The surface this binder covers is largely helical. It runs from a loop at G51 and M52 along a helix bearing L53, G54, P55, M57, V58, L61 and E62, and across to a helical patch around K103 and I107. It belongs to a hemerythrin-like domain-containing protein from Actinomycetes.

Target sequence: MTTLAQALQQEHVDIDAGIDGEGTMLDAIAALRRHIYLEEELLFPPLREAGMLGPVMVMLLEHGQMWHLMDELEPILREDPADPRIGSLRRDLVAQIEAHNPKEEMILYPQADTALDEESSSELRDFLEAGSMPDGWVCDRA

Starting binder, a 77-residue minibinder: SIKITAEEVIEIIKDLGEQMGASEEDVPLGIRLFEELAKNPNDPDAYRKVKKILKKHRDNLYIQSILTVLKVYLEQQ

This is the structural model for those sequences.
């Protein structure tokens, strides 16, 4: 069984690859929104309880910034995948992810396997495997 | 939405320093940056100074995290 930290980091790897791929960006955006949901609803509350107030707040704020970029990028991609605005928006999103993900991987994710109790860990693992973001959910700082 | 207070920004700067293992000089730098920007939130000279510091510390995750918080605080003013 992989650790929670390893499983969470693997989702970052898969999302990043999809953002870079032709024809995969819309699916990667959906995966990124789902990943933000699982963090804000299942991972961050126990991390906050364990004392990681500042790091969690920074992640929430950065999620909001990423959410706005995704909101801008998604309809453009659906209407015209060759739209010239896509390149710059993709680069902005990639830059935001590149600044964001290392902080989670180095500071927050290592704490997941000790801060979450058995029930919370099981809930997070179930979501990682087959969970879906509720329709209409929006991240805390969007 | 809920505004971040100046006291909360200071607490976040210090907590981030502890959690991220920031150097002894970086936490006071983060506090000074916040205090300078909060004093004159619309002063373009203050933003220019912050931009220089960001460029100098572009590989410093702690400083980058501080600037995220400062940006949001200033946008709420």
């Amino acid at each position: 069984m992989t650790t929670l930290a390893q499983a969470l980091q693997q989702e970052h790897v898969d999302i990043d690859a999809g953002i870079d791929g032709e024809g995969t960006m819309l699916d990667a955006i959906a995966a990124l929104r789902r990943h933000i949901y699982l963090e804000e609803e299942l991972l961050f509350p126990p991390l906050r309880e364990a004392g990681m107030l500042g790091p969690v707040m920074v992640m929430l704020l950065e999620h909001g910034q990423m959410w706005h970029l995704m909101d801008e990028l998604e309809p453009i991609l659906r209407e015209d995948p060759a739209d010239p605005r896509i390149g710059s928006l993709r680069r902005d999103l990639v830059a935001q992810i590149e600044a964001h993900n290392p902080k989670e991987e180095m500071i927050l994710y290592p704490q997941a396997d000790t801060a979450l109790d058995e029930e919370s860990s099981s809930e997070l693992r179930d979501f990682l495997e087959a969970g879906s973001m509720p329709d209409g959910w929006v991240c805390d700082r969007a | 939405s809920i505004k971040i207070t100046a006291e909360e920004v200071i607490e976040i700067i210090k907590d981030l320093g502890e959690q991220m293992g920031a150097s002894e000089e970086d936490v006071p730098l983060g506090i000074r940056l916040f205090e300078e920007l909060a004093k004159n939130p619309n002063d373009p000279d203050a933003y220019r100074k912050v931009k220089k510091i960001l460029k100098k510390h572009r590989d410093n995750l702690y400083i980058q995290s501080i600037l995220t918080v400062l940006k949001v605080y200033l946008e709420q003013q």

The binder meets this surface with helix 1, helix 4 and an N-terminal loop. Each candidate carries substitutions in the binder and is compared with the parent, the best design so far. All structures and outcomes here are computed predictions, not laboratory measurements.

## Candidate 1: K71Y

Once K71Y is made, the binder is predicted to grip the target far more loosely than the parent does. K71, on helix 4, only grazes the target's Q65. The tyrosine variant has no reliable modelled pose, and so slight an original contact does not explain the loss.

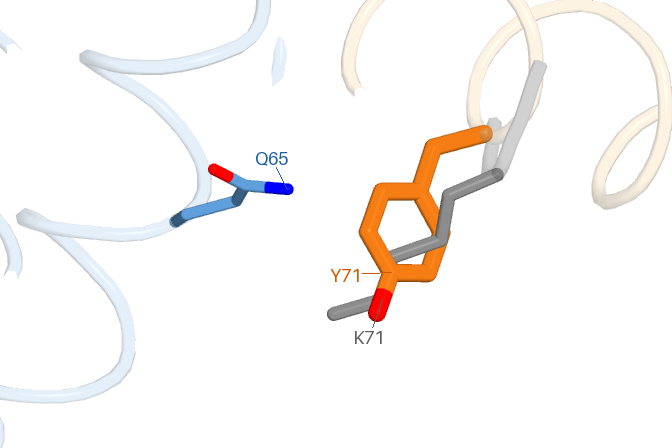
K71Y overlaid on the parent's pose near target Q65, with the old side chain gray, the new one orange and target residues blue. Throughout, dashed lines are the polar contacts of just the one model drawn; the text goes by what most predictions agree on, which may be fewer bonds.

## Candidate 2: T68H/V69W

Against the target, the T68H/V69W form is predicted to perform far worse than the parent. On helix 4, T68 packs against the target's L61 and hydrogen-bonds to its E62, while V69 brushes its V58 and L61. No dependable pose emerges. The two rings may crowd the interface, but their effects cannot be separated.

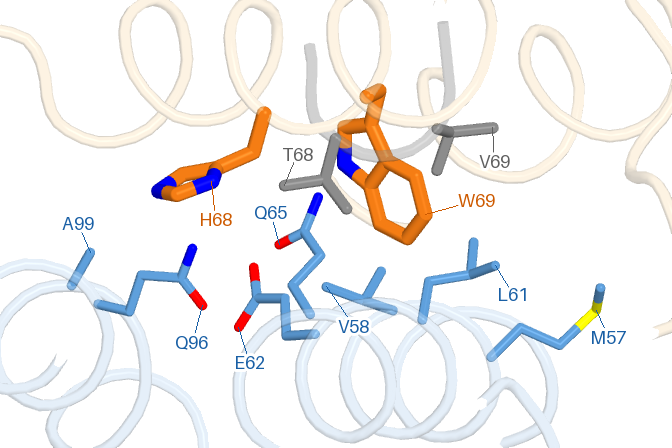
T68H/V69W near target V58, L61 and E62.

## Candidate 3: Q19N

If Q19N is introduced, the predicted verdict for binding is a large improvement. Both glutamine and asparagine at this helix 1 position hydrogen-bond to the backbone of target G51 and rest against P55, so the contacts do not explain the gain. The shorter amide may hold the same bond with less loss of freedom. This candidate becomes the parent.

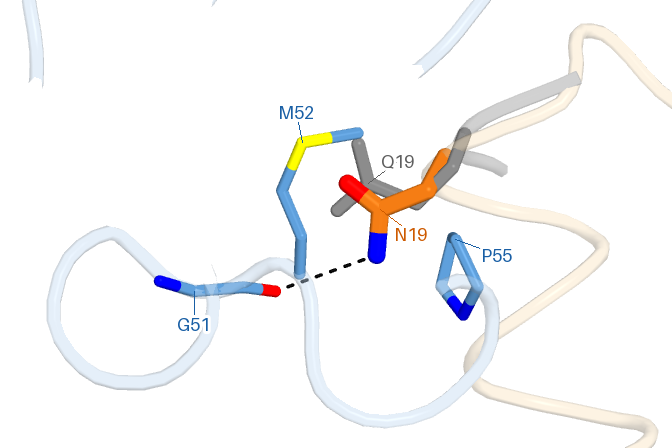
Q19N beside target G51, M52 and P55.

## Candidate 4: N19Y

The N19Y variant's predicted affinity is about the same as the parent's. Tyrosine keeps the bond to the target's G51 backbone and the contact with P55, and adds packing on G51 and M52. Binder D15 gains a bond to the target's L53 backbone, while binder L61 leaves target K103. There is evidently room for a ring, but no net benefit, and N19 stays.

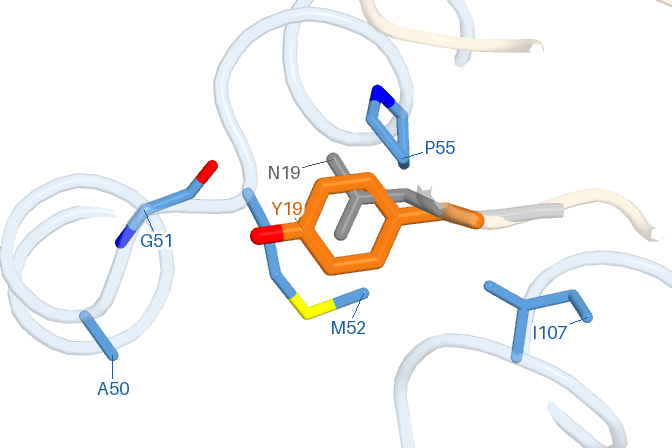
N19Y beside target G51, M52 and P55.

## Candidate 5: T68S

Given T68S, the variant is expected to fall far short of the parent in binding. In this parent, T68 packs against target V58 and E62 and hydrogen-bonds to E62. Serine keeps both interactions with E62 but loses V58, suggesting that threonine's methyl group matters. Binder L61 also leaves target K103, and small gains along helix 1 do not compensate.

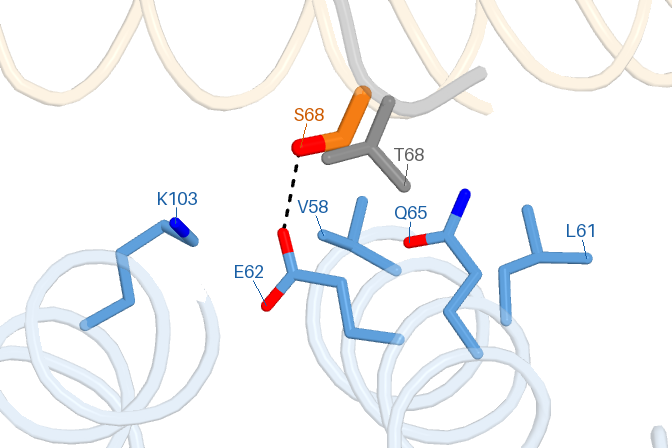
T68S near target V58, L61 and E62.

## Candidate 6: L16V/Q64Y

L16V/Q64Y is estimated to diminish binding greatly. L16, on helix 1, covers target G54, P55 and V58, while Q64, on helix 4, hardly reaches target K103. The variant cannot be placed with confidence. Valine may be too short or tyrosine too bulky, and the pair does not reveal which matters.

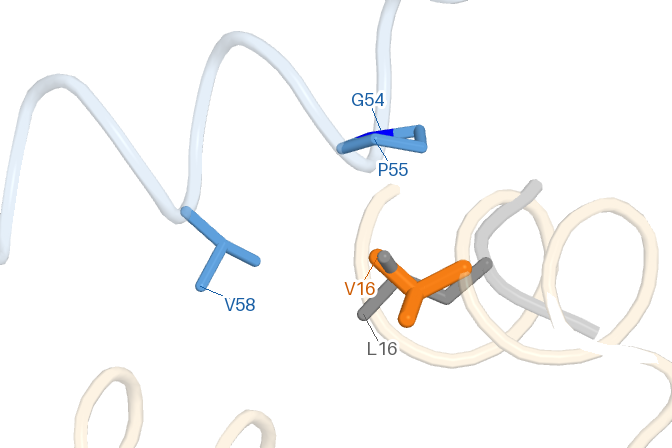
L16V beside target G54, P55 and V58.

## Candidate 7: K71L

With K71L, the modelled grip is far looser than the parent's. As with tyrosine, no trustworthy pose is found. Since lysine scarcely meets target Q65, the two results may reflect a preference for a charged or polar residue at the rim, though the contacts cannot establish this.

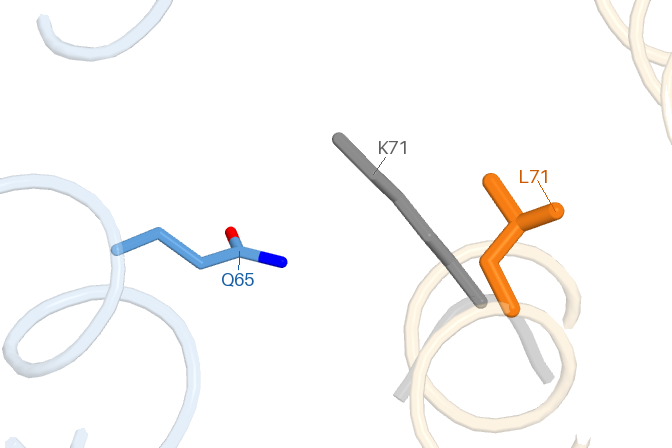
K71L overlaid on the parent's pose near target Q65.

## Candidate 8: L16F

The L16F form is predicted to perform worse than the parent. Phenylalanine covers the same target residues as leucine: G54, P55 and V58. However, binder N19 loses its bond to G51, and helix 4 trades contacts with target V58 and M106 for new ones with target L61 and K103. The larger ring seems to shift how the binder sits.

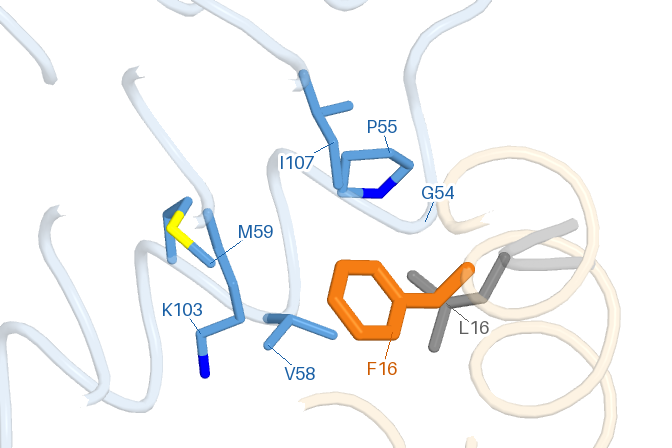
L16F against target G54, P55 and V58.

## Candidate 9: T68R

For T68R, the computed verdict is severe impairment. Arginine could in principle pair with target E62, yet threonine's hydrogen bond and packing give way to a complex with no credible pose. Together with the serine result, this suggests a closely fitted site that suits a small, branched side chain.

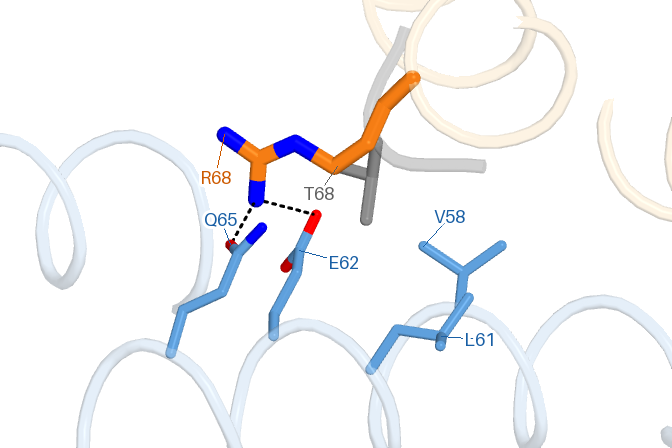
T68R near target V58, L61 and E62.

## Candidate 10: L16Q

The L16Q variant's predicted affinity decreases. Glutamine still touches target P55 and V58 but loses G54. Binder N19 again loses its G51 bond, and helix 4 gives up contacts with target V58 and M106 while adding one with K103. Since both a polar chain and a ring do worse, this patch probably favors leucine's shape as well as its nonpolar character.

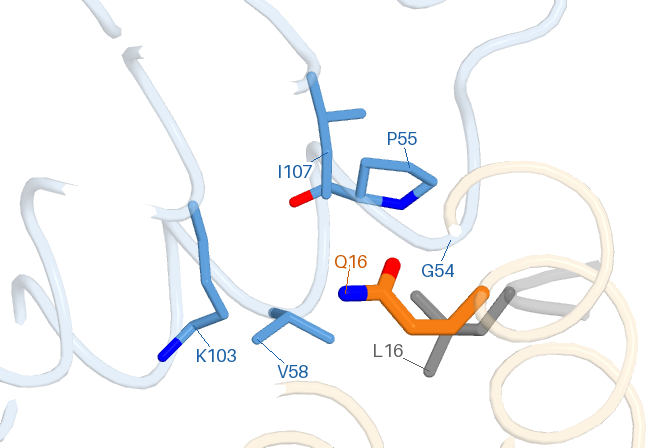
L16Q against target G54, P55 and V58.

## Candidate 11: I4Y

Given I4Y, the variant is expected to bind far less well than the parent. I4, in the N-terminal loop, makes only glancing contact with target L61 in this parent. The tyrosine variant yields no convincing pose. Its ring may be hard to accommodate, but the contacts offer no clear cause.

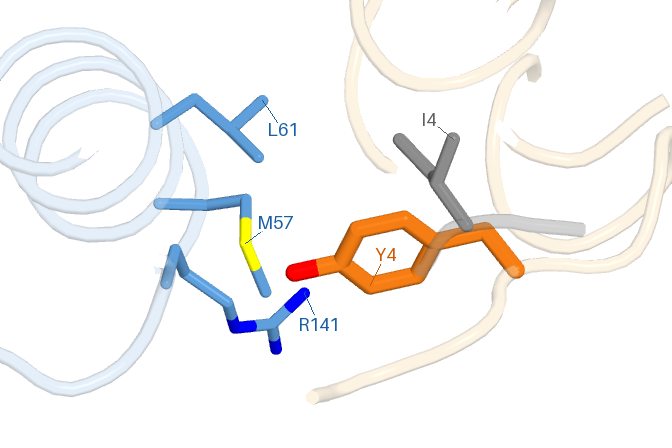
I4Y overlaid on the parent's pose near target M57, L61 and R141.

## Candidate 12: D15N/V72G

D15N/V72G is estimated to boost binding greatly. On helix 1, D15 packs against target L53 and G54 and bonds to the G54 backbone. Asparagine keeps these contacts and adds backbone bonds to G51 and L53, plausibly because its amide can donate hydrogen bonds to carbonyls, which a carboxylate cannot. On helix 4, glycine gives up most of V72's contact with target L61.

Elsewhere, binder I4 gains target R141, E11 gains L53 and N19 gains M52. Neither substitution is tested alone, so the credit belongs to the pair. Both join N19 in the new parent.

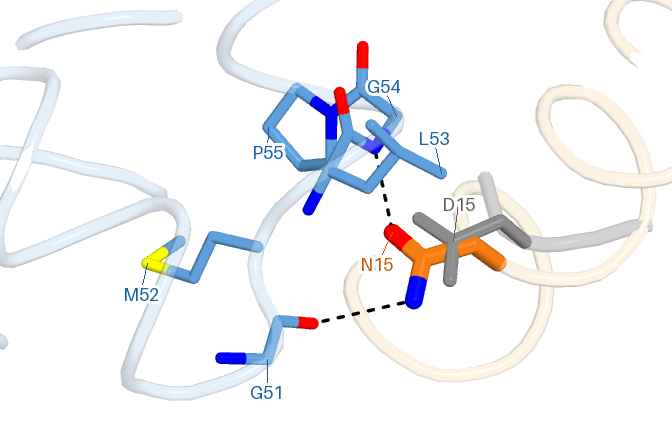
D15N beside the target stretch from G51 to P55.

## Candidate 13: M20L/S65M

Once M20L/S65M is made, the binder is predicted to hold the target more loosely than the parent does. Leucine keeps M20's contact from helix 1 to target I107. On helix 4, S65 touches only target V58, whereas methionine also reaches P55, K103 and I107. Binder L61 moves from target M106 to I107, and T68 loses its packing on E62. The added bulk may displace helix 4, though either substitution could be responsible.

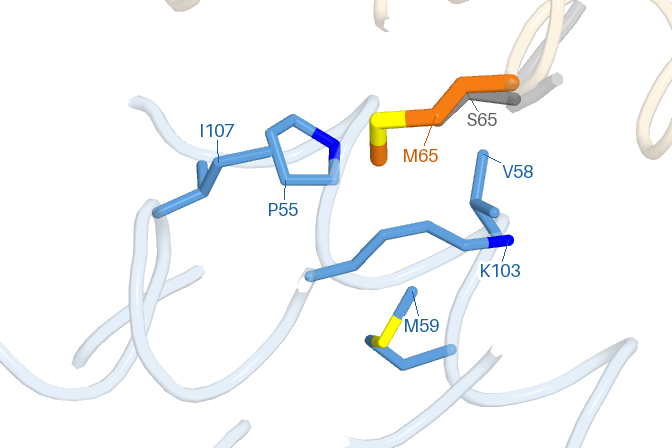
S65M among target P55, V58, K103 and I107.

## Candidate 14: M20W

The M20W form is predicted to perform far worse than the parent. Tryptophan extends methionine's contact with target I107 to P55 and K103, but binder L61 loses target M106. The rigid ring may wedge into space that a slimmer chain fits more comfortably. Touching more of the target need not mean fitting it better.

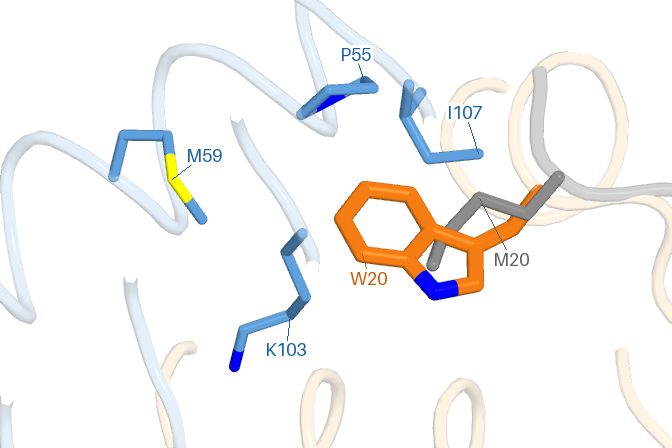
M20W among target P55, K103 and I107.

## Candidate 15: N19E/L61A

If N19E/L61A is introduced, the predicted result is a large impairment. Glutamate keeps target P55 but loses M52 and the G51 backbone bond, consistent with its lack of a side-chain donor. On helix 4, binder L61 packs against target K103 and M106, whereas alanine makes no lasting contact. T68 also loses its hold on target V58 and E62. Both helices are affected, so the loss cannot be assigned to one substitution.

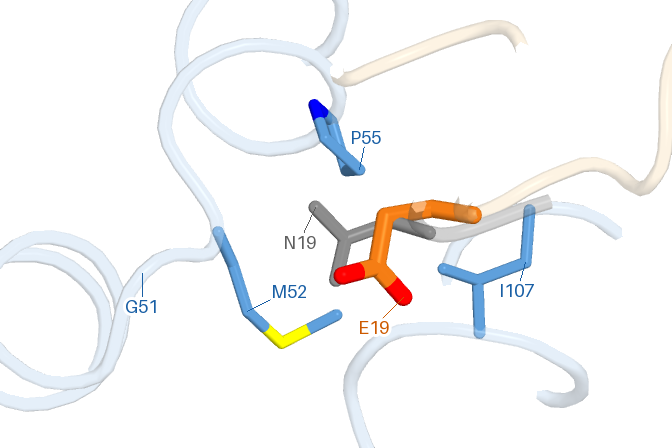
N19E near target G51, M52 and P55.

## Candidate 16: I4L

The I4L variant's predicted affinity is roughly maintained. Isoleucine packs against target L61 and R141, and leucine lies against M57 instead. The loop appears able to exchange one contact patch for another with an aliphatic residue of the same size. The parent keeps I4.

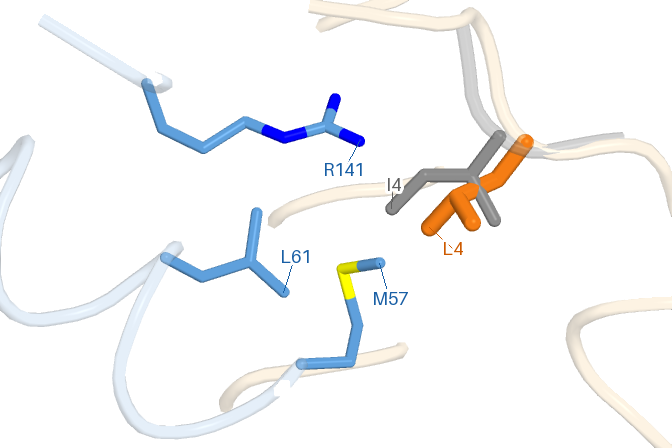
I4L near target M57, L61 and R141.

## Candidate 17: I4L/N15Q

Given I4L/N15Q, the variant is expected to fall well below the parent in binding. L4 again lies against target M57, and because I4L alone is about neutral, N15Q is the likely cause. Glutamine keeps the G54 backbone bond but loses those to G51 and L53, along with asparagine's packing. Binder E11 also leaves target L53, and N19 loses its G51 bond. An extra methylene probably carries the amide out of register with the target backbone.

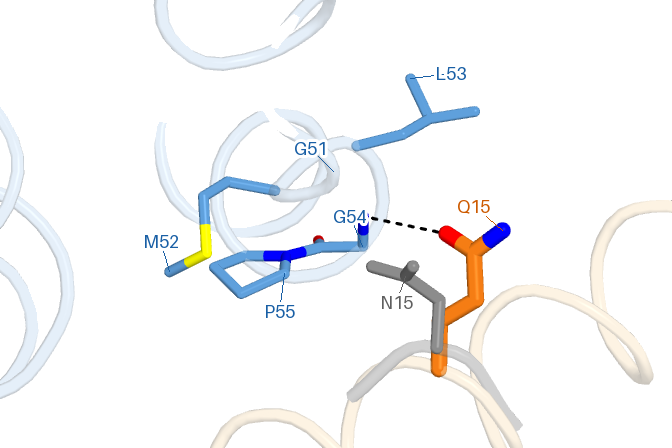
N15Q beside the target stretch from G51 to P55.

## What the target favors

The best design is candidate 12, which carries D15N/Q19N/V72G. It has a confidently modelled interface and is predicted to bind far better than the starting design.

Final sequence: SIKITAEEVIEIIKNLGENMGASEEDVPLGIRLFEELAKNPNDPDAYRKVKKILKKHRDNLYIQSILTVLKGYLEQQ

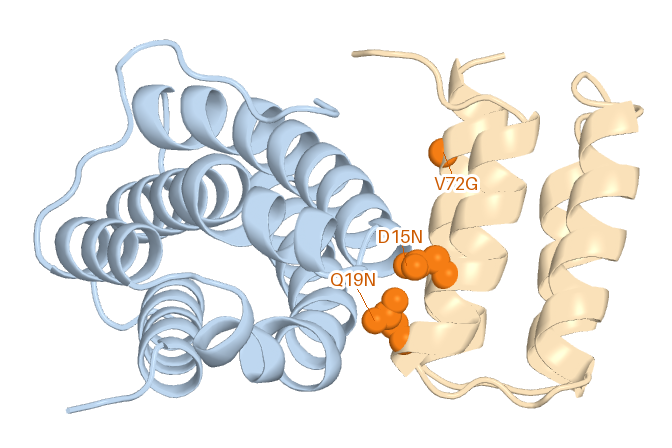
The final complex, with the target pale blue, the binder pale orange and side chains that differ from the start as orange spheres.

The predictions favor short, neutral amides at binder positions 15 and 19, facing the target backbone from G51 to G54. Position 19 also tolerates tyrosine, while glutamine does much worse than asparagine at 19 and apparently at 15. Between them, leucine at 16 suits the patch formed by target G54, P55 and V58, with binder I12 on target M57 and M20 on I107 nearby.

On helix 4, the predictions favor threonine at 68, which combines a hydrogen bond to target E62 with nonpolar packing. The best design also keeps binder L61 against target K103 and M106, a small serine at 65 and glycine at 72, although none of these is tested alone. In the loop, position 4 accepts isoleucine or leucine.

The changes to avoid, on these predictions, are aromatic rings at 4, 16 and 20, glutamine at 16, tyrosine or leucine in place of K71, and either shrinking or enlarging T68. This surface appears to reward well-placed backbone hydrogen bonds and closely fitted side chains more than added bulk.